Designing a minibinder against phospholipase A2 PL-I

The target was acidic phospholipase A2 PL-I from Walterinnesia aegyptia.

Target sequence: HLGQFNNMIKCTIPGSTPWWDFSDYGCYCGYGGSGTPVDQLDRCCQTHDNCYTEAQKFSGCSPYTRKYSYECSEGTLTCKSDNDECAAFVCNCDRSAAICFARAPYNSNNVDIDLEAHCQ

Starting binder: NRDRSEPYREVLRRIAIDLGLHGDQDIDDVEAMAAFARDLLANAEQYGVDDPDLVDLIREALAVLEQ

The predicted pose of the binder on its target:
């Protein structure tokens, strides 16, 4: 769920404030959902958005609220084996995004862009 | 200046979607979103949102909305 995703990002990027740092970036991070991603970080967000769309195809799979089993320890982020199909899928969506965010450059010019002008 | 409550209103909107409540949400109504967050916290077990990590996120959202 979103609380666990928040904690994954804090684990991979110590000192981050995930809902402030990644909520209004590019075309896909936060509100967005259209156009060509503007950079690598925005591609991370696009992939995560698409991953949640796929998760929602499982019966009763609710990616924003579904609790999954994960661990973040000594720089290693792991989805545990005691997840059912929905929880495992959502956990891996979140894990992949948290790792992706940690690797991507953060370009301040892509914060709060005009979605109508740039994301069509 | 960015609206500091906007990211947290989006968190609450996404939770509402999973609960099947998104028809009741006006994301631009800060007071309505704060009232929703209070209802979630008061009834967390009934909604199935009682995991401590999710409760902590909802509390963070509410704290920002009440400023």
């Amino acid at each position: 769920h979103l609380g666990q995703f928040n904690n994954m990002i804090k684990c991979t990027i110590p000192g981050s404030t995930p809902w402030w740092d990644f909520s209004d970036y590019g075309c896909y991070c936060g509100y967005g959902g259209s156009g060509t991603p503007v950079d690598q970080l925005d591609r991370c967000c696009q992939t995560h958005d698409n991953c949640y769309t796929e998760a929602q195809k499982f019966s009763g799979c609710s990616p924003y609220t579904r609790k999954y089993s994960y661990e973040c320890s000594e720089g290693t982020l792991t989805c545990k084996s005691d997840n059912d199909e929905c929880a495992a899928f959502v956990c891996n969506c979140d894990r992949s995004a948290a790792i992706c965010f940690a690797r991507a450059p953060y370009n301040s010019n892509n914060v709060d862009i005009d979605l109508e002008a740039h994301c069509q | 200046n960015r609206d500091r409550s906007e990211p947290y209103r989006e968190v609450l909107r996404r939770i509402a979607i999973d609960l099947g409540l998104h028809g009741d949400q006006d994301i631009d109504d800060v007071e309505a979103m704060a009232a929703f967050a209070r209802d979630l916290l008061a009834n967390a077990e009934q909604y199935g949102v009682d995991d401590p990590d999710l409760v902590d996120l909802i509390r963070e959202a509410l704290a920002v909305l009440e400023q």

Every structure and effect on binding below is a prediction model's estimate, presumably sensible but never measured.

Round 1. The starting binder served as the first parent sequence and received E10L/L57Y. Its Glu10, in helix 1, lay against target Tyr31, and Leu57, in helix 3, against target Leu2, Gly3 and Trp19. Predicted binding was reduced, and the pair was dropped. Leu10 still met Tyr31, but Tyr57 kept only Leu2, and binder Arg14 lost its contacts with target Leu2 and Gly30. Tyrosine may have fitted the leucine's space poorly, although either replacement could have contributed.

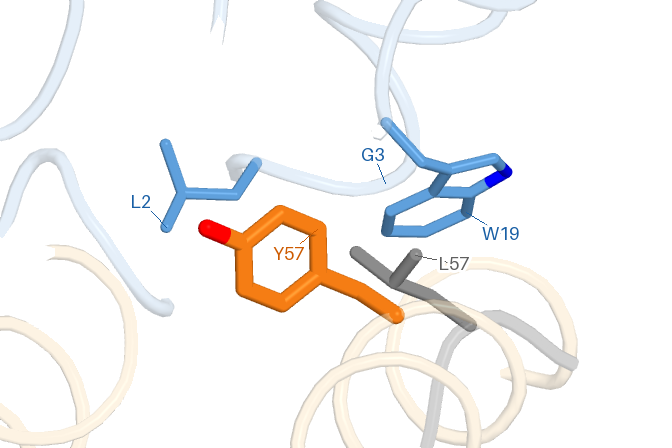
L57Y beside target Leu2, Gly3 and Trp19, with the old side chain gray, the new one orange and target residues blue. Here and below, any dashes link polar atoms that lie close in one sampled model; the text goes by what most predictions agree on, which may be fewer bonds.

Round 2. D51P changed a binder loop aspartate that hydrogen-bonded to target His1 and formed a salt bridge with target Lys67. By the model, this variant was far less likely to bind, and it was discarded. Proline touched both residues but made neither polar interaction. Losing the carboxylate was the likely cause, perhaps compounded by proline's constraint on the backbone.

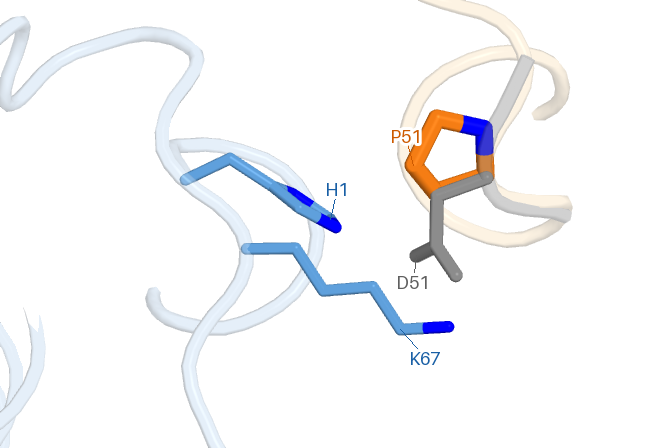
D51P with target His1 and Lys67.

Round 3. In R2K/E10D, the binder gave up Arg2, which rested on target Trp20 and hydrogen-bonded to its backbone and to Ser23, along with Glu10 beside target Tyr31. The pair was predicted to be neutral, so the parent sequence stayed. Lys2 found no lasting partner, Asp10 only grazed Tyr31, and binder Glu6 no longer leaned on that ring. The lost contacts apparently contributed little in this setting.

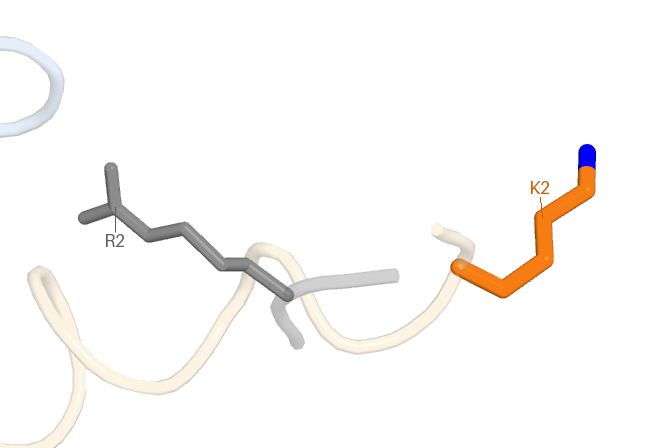
R2K, with the old binder laid onto the new pose and no target residue near enough to draw.

Round 4. N1Q/E6K altered the binder's Asn1, which had no stable target contact, and Glu6 in helix 1, which touched and hydrogen-bonded to target Tyr31 while sitting near target Asp24. Predicted binding improved, and both replacements entered the parent sequence. Neither Gln1 nor Lys6 held a steady contact in this structure. Relief of repulsion between Glu6 and Asp24 was a plausible explanation, though E6K was not tested alone.

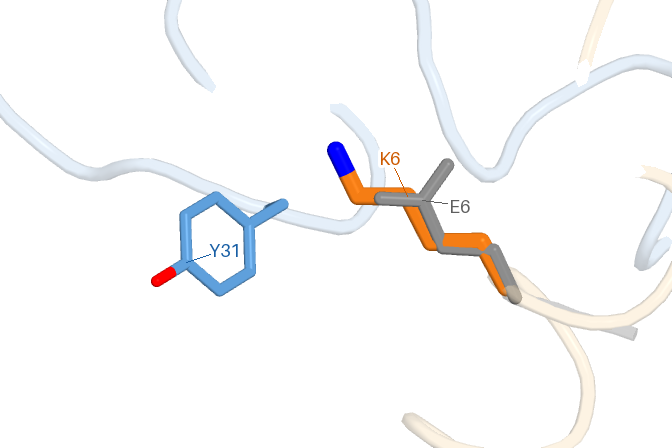
E6K with target Tyr31.

Round 5. D18A replaced a helix 1 aspartate that nestled against target Ser62, Tyr64 and Thr65, hydrogen-bonding to the backbone of the latter two and to the Thr65 side chain. The replacement was predicted to impair binding and was not kept. Alanine still touched Tyr64 and Thr65, but the hydrogen bonds vanished, as did the contact between binder Ile15 and Thr65. This target loop probably favored a carboxylate, which can accept hydrogen bonds from backbone amides and a hydroxyl at once.

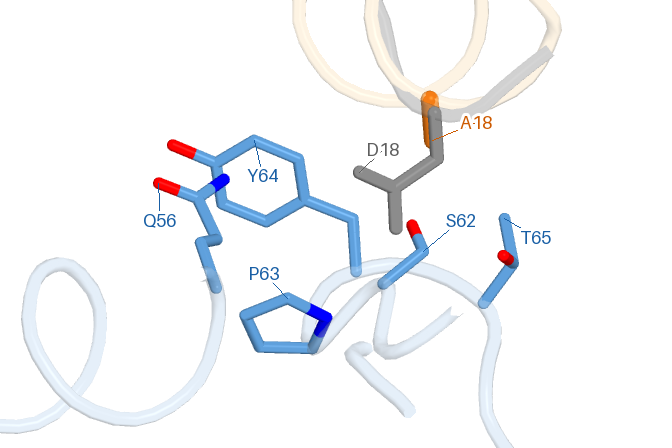
D18A among target Gln56, Ser62, Pro63, Tyr64 and Thr65.

Round 6. R2F/D18L changed the same Asp18 together with binder Arg2, which now contacted target Trp20 and Val111. Predicted binding fell sharply, and the parent sequence stood. The model could not place the binder with confidence, so no new contacts could be trusted. Leucine's inability to make the aspartate's hydrogen bonds may have mattered, but its effect could not be separated from that of Phe2.

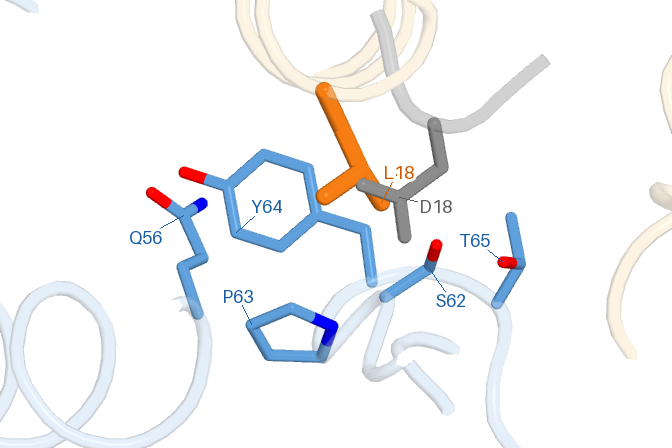
D18L with target Gln56 and the loop from Ser62 to Thr65.

Round 7. R4I/D18W replaced binder Arg4, a loop residue lying on target Trp20, and Asp18 at the target's Ser62 to Thr65 loop. The combination was predicted to be strongly deleterious and was set aside. The binder adopted a different pose, in which Ile4 had no regular partner and Trp18 hydrogen-bonded to the backbone of target Leu2 while touching Phe5, Asn6, Pro18 and Trp19. The large indole presumably could not stand in for aspartate at the original site, and its new contacts did not appear to compensate.

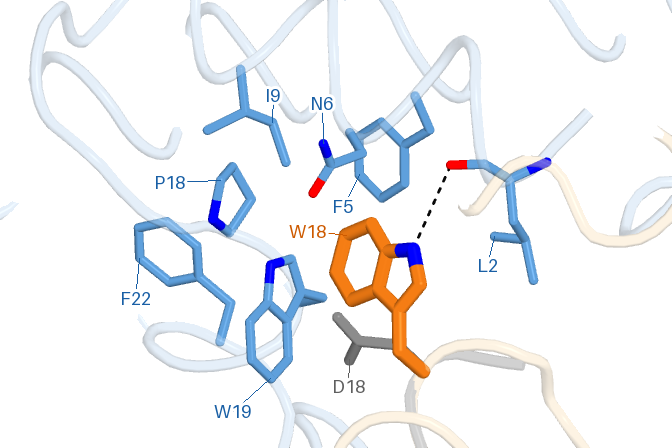
D18W, with the old binder laid onto the new pose, near target residues including Leu2, Phe5, Asn6, Pro18 and Trp19.

Round 8. R14L exchanged a helix 1 arginine that lay against target Leu2 and Tyr64 and hydrogen-bonded to the backbone of Gly30. Predicted binding was essentially unchanged, and arginine stayed. Leucine preserved the contacts with Leu2 and Tyr64 without the hydrogen bond, suggesting that nonpolar contact could serve here as well as a charged group.

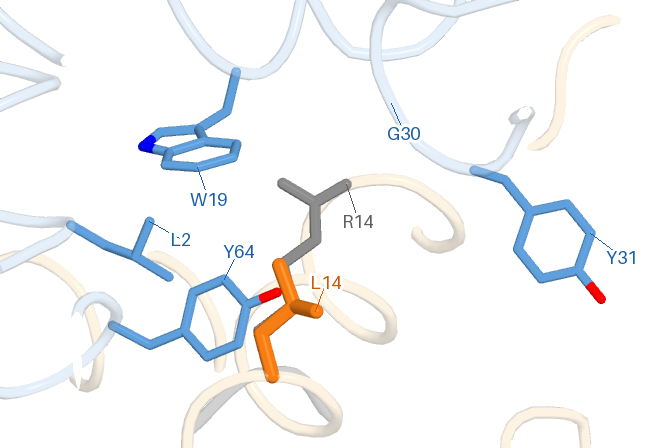
R14L surrounded by target Leu2, Trp19, Gly30, Tyr31 and Tyr64.

Round 9. R14V/D53S changed that arginine again, along with binder Asp53, a helix 3 residue hydrogen-bonded to target Asn7. The model rated this variant less likely to bind, so it went no further. Val14 reached only target Tyr64, while Ser53 touched target Gly3 and made no bond to Asn7. Valine may have been too short to span Leu2 and Tyr64, and it is a poorer helix former than leucine, but the lost Asn7 bond could also have mattered.

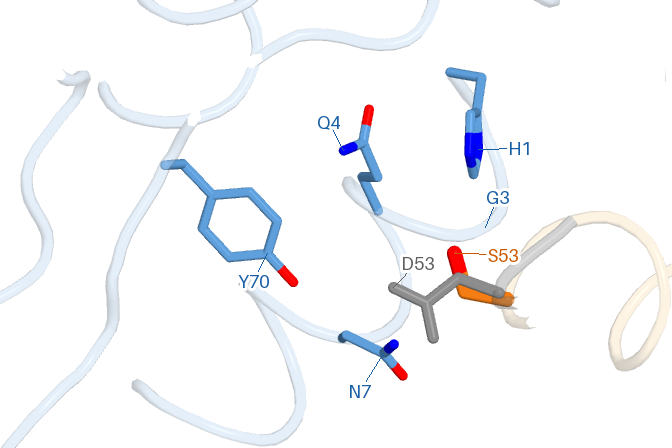
D53S near target His1, Gly3, Gln4, Asn7 and Tyr70.

Round 10. D51L/E60Q replaced binder Asp51, the partner of target His1 and Lys67, and Glu60 in helix 3, which only brushed target Asn6. Predicted binding was reduced, and neither replacement was retained. Leu51 stayed against His1 and Lys67 without the hydrogen bond or salt bridge, and Gln60 had no persistent contact. Together with round 2, this suggested that filling the space at position 51 was no substitute for the acid.

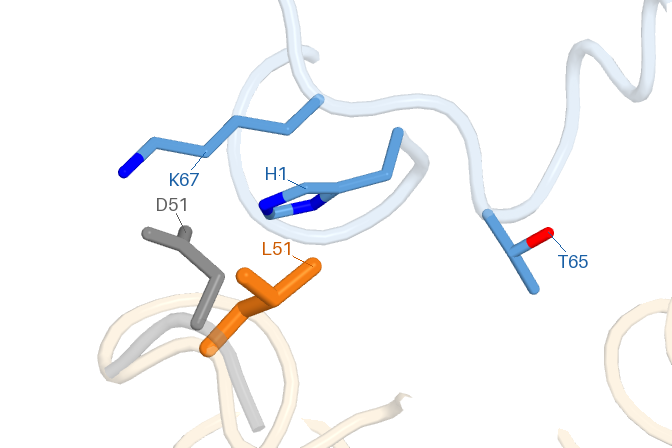
D51L beside target His1, Thr65 and Lys67.

Round 11. R2E/R4I removed both binder arginines resting on target Trp20, of which Arg2 also bonded to that residue's backbone and touched target Val111. The pair was predicted to be deleterious and was dropped. Ile4 maintained contact with Trp20, whereas Glu2 engaged nothing consistently. Since Lys2 had lost its contacts without evident cost in round 3, the trouble may have been the shift toward negative charge against an acidic target.

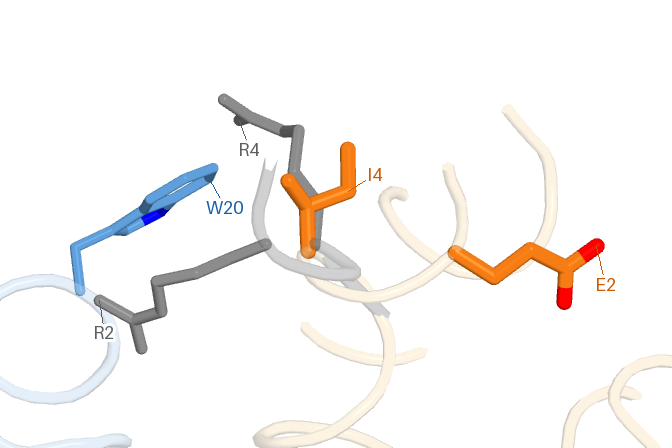
R2E/R4I with target Trp20, the old binder laid onto the new pose.

Round 12. I17Y/L57W put aromatic rings at binder Ile17, in helix 1 at the edge of target Tyr64, and at Leu57, which sat on target Leu2, Gly3 and Trp19. This was predicted to impair binding severely, leaving the parent sequence in place. Tyr17 made no stable contact, and Trp57 kept Leu2 and Trp19 but lost Gly3. As in round 1, binder Arg14 parted from target Leu2 and Gly30, and Asp18 lost its bond to the Tyr64 backbone. The recurrence suggested that a bulky ring at position 57 disturbed the seating of helix 1.

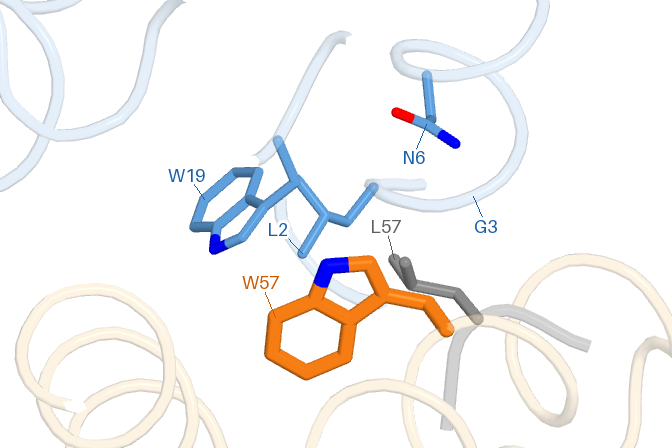
L57W with target Leu2, Gly3, Asn6 and Trp19.

Round 13. R14F/A32D changed binder Arg14, still in contact with target Leu2, Gly30 and Tyr64, and Ala32, a helix 2 residue with no steady target partner. By the model, the result was more likely to bind, and it became the parent sequence. Phe14 touched target Tyr31 as well as Leu2 and Tyr64, while Asp32 stayed out of contact. Binder Pro7 also gained target Trp20, and binder Arg13 gained Tyr31. The phenyl ring probably filled this hydrophobic patch more fully than arginine or leucine had, though an indirect contribution from Asp32 remained possible.

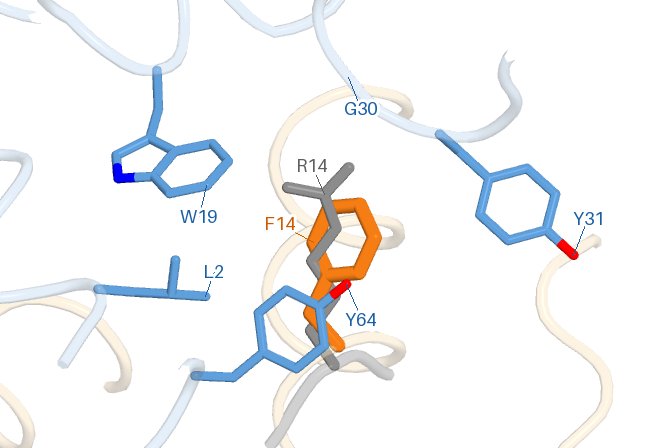
R14F among target Leu2, Trp19, Gly30, Tyr31 and Tyr64.

Round 14. F14R/L54N returned arginine to the phenylalanine's place among target Leu2, Tyr31 and Tyr64, and replaced Leu54, which lay in helix 3 against target His1 and Thr65. Predicted binding was greatly reduced, and the variant was discarded. Arg14 recovered its bond to target Gly30, but the contacts gained in round 13 disappeared, and Asn54 touched only His1. Losing hydrophobic surface at both positions was a likely reason, with the share of each unresolved.

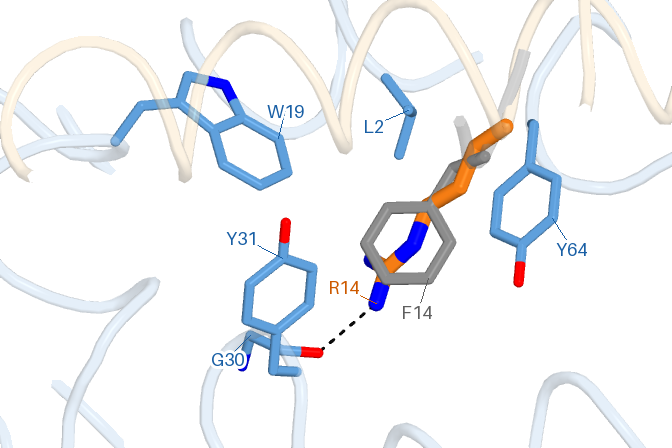
F14R with target Leu2, Trp19, Gly30, Tyr31 and Tyr64.

Round 15. D18H put histidine where binder Asp18 hydrogen-bonded to target Tyr64 and Thr65. The model judged the design much less likely to bind, so aspartate remained. His18 bonded to target Ser62 and touched Tyr64, but lost the original hydrogen bonds and all contact with Thr65. Farther away, binder Arg2 lost a salt bridge to target Asp24, and binder Asp53 its bond to target Asn7. Polarity alone seemed insufficient, as the loop appeared to need aspartate's small size and charge.

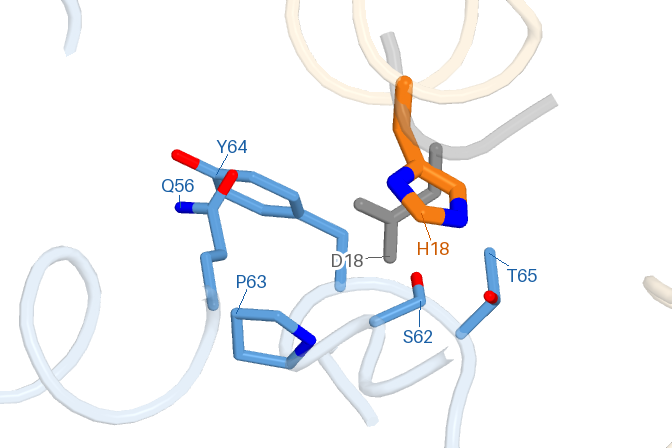
D18H beside target Gln56, Ser62, Pro63, Tyr64 and Thr65.

Round 16. R4V shortened the binder loop side chain at position 4, which leaned on target Trp20. The replacement was predicted to be neutral and was not adopted. Valine touched Trp20 too, as isoleucine had in round 11, so this contact did not seem to require arginine. That made Glu2, or the combined change in charge, the likelier source of that round's loss.

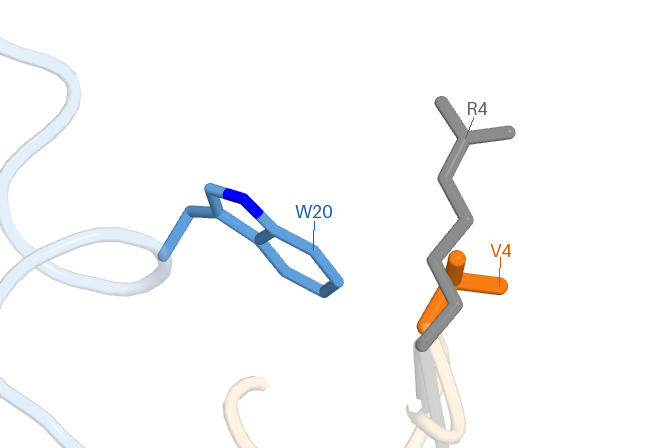
R4V next to target Trp20.

Round 17. L54G removed the binder side chain lying against target His1 and Thr65. Predicted binding dropped steeply, and leucine was kept. Gly54 scarcely reached His1, and binder Pro7, Arg13 and Phe14 lost target Trp20, Tyr31 and Leu2, respectively, although Pro7 and Asp53 picked up other contacts. Leu54 probably helped seat the wider interface, and glycine may also have loosened helix 3.

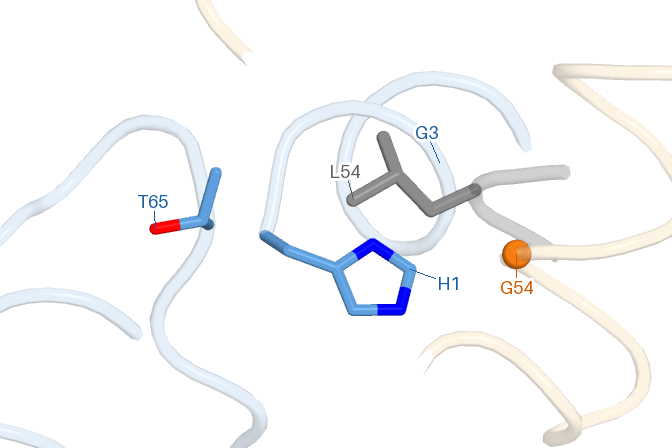
L54G with target His1, Gly3 and Thr65.

Round 18. I17Y was made alone, at the binder isoleucine that just skimmed target Tyr64. Predicted binding stayed about the same, as did the parent sequence. Tyr17 now rested against Tyr64, but the added contact brought no evident benefit. Its tolerance here pointed to L57W as the main problem in round 12, although the parent sequence had changed in between.

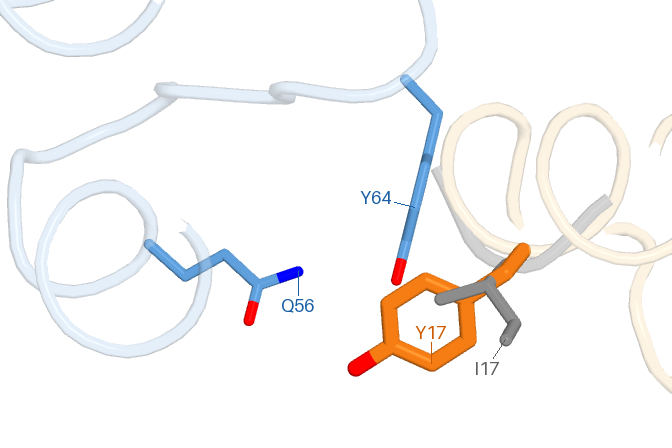
I17Y near target Gln56 and Tyr64.

Round 19. R13F replaced a helix 1 arginine that lay along target Tyr31. It was predicted to be beneficial and was carried forward. Phe13 kept that contact, and Ile27, in a binder loop, now reached Tyr31 too. With Phe14 alongside, the new ring probably gave the tyrosine a better hydrophobic surround than a flexible, charged arginine had.

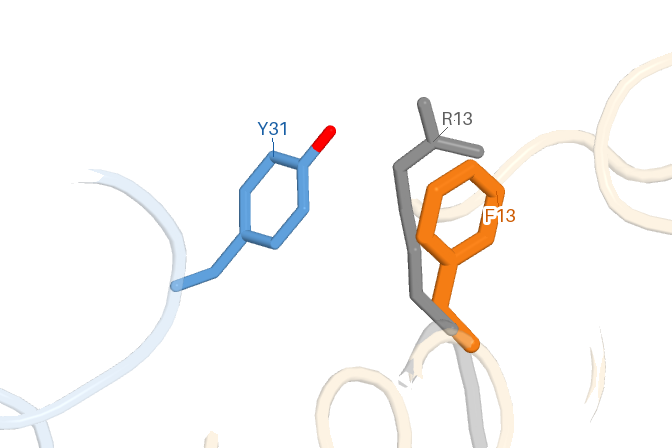
R13F beside target Tyr31.

The best design came from round 19 and carried N1Q/E6K/R13F/R14F/A32D. By the model, it was far more likely to bind than the starting binder, and its interface was predicted with confidence.

Final binder: QRDRSKPYREVLFFIAIDLGLHGDQDIDDVEDMAAFARDLLANAEQYGVDDPDLVDLIREALAVLEQ

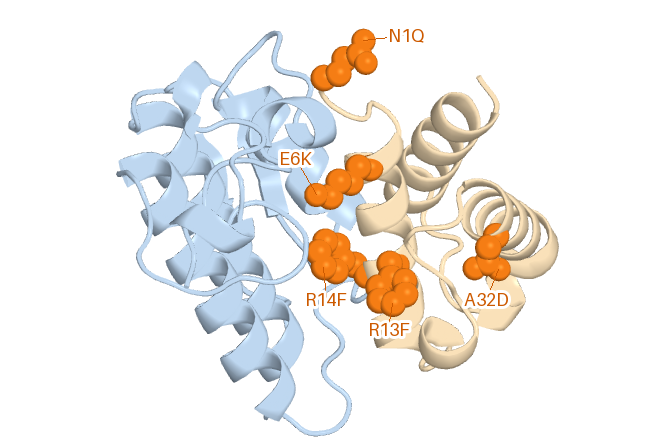
The whole final complex, with the target pale blue, the binder pale orange and side chains that differ from the start as orange spheres.

For this target, the predictions favored a hydrophobic center flanked by precise polar anchors. In the center, the preferred residues were phenylalanines at binder positions 13 and 14. Phe13 covered target Tyr31, and Phe14 finally touched target Leu2, Trp19, Gly30, Tyr31 and Tyr64, though its gain was seen only together with A32D. The anchors were binder Asp18, hydrogen-bonded to target Tyr64 and Thr65, and binder Asp51, paired with target His1 and Lys67. Helix 3 did best with leucine at position 54, against target His1, and at position 57, against target Leu2, Gly3 and Trp19.

The predictions also leaned against acidic residues at binder positions 2 and 6, where arginine and lysine both formed salt bridges with target Asp24 in the final structure. Positions 4 and 17 were more forgiving. The changes to avoid, by the model, were replacing either anchoring aspartate, removing the side chain at position 54 and, on the evidence of paired replacements, making position 54 polar or putting a large aromatic ring at position 57.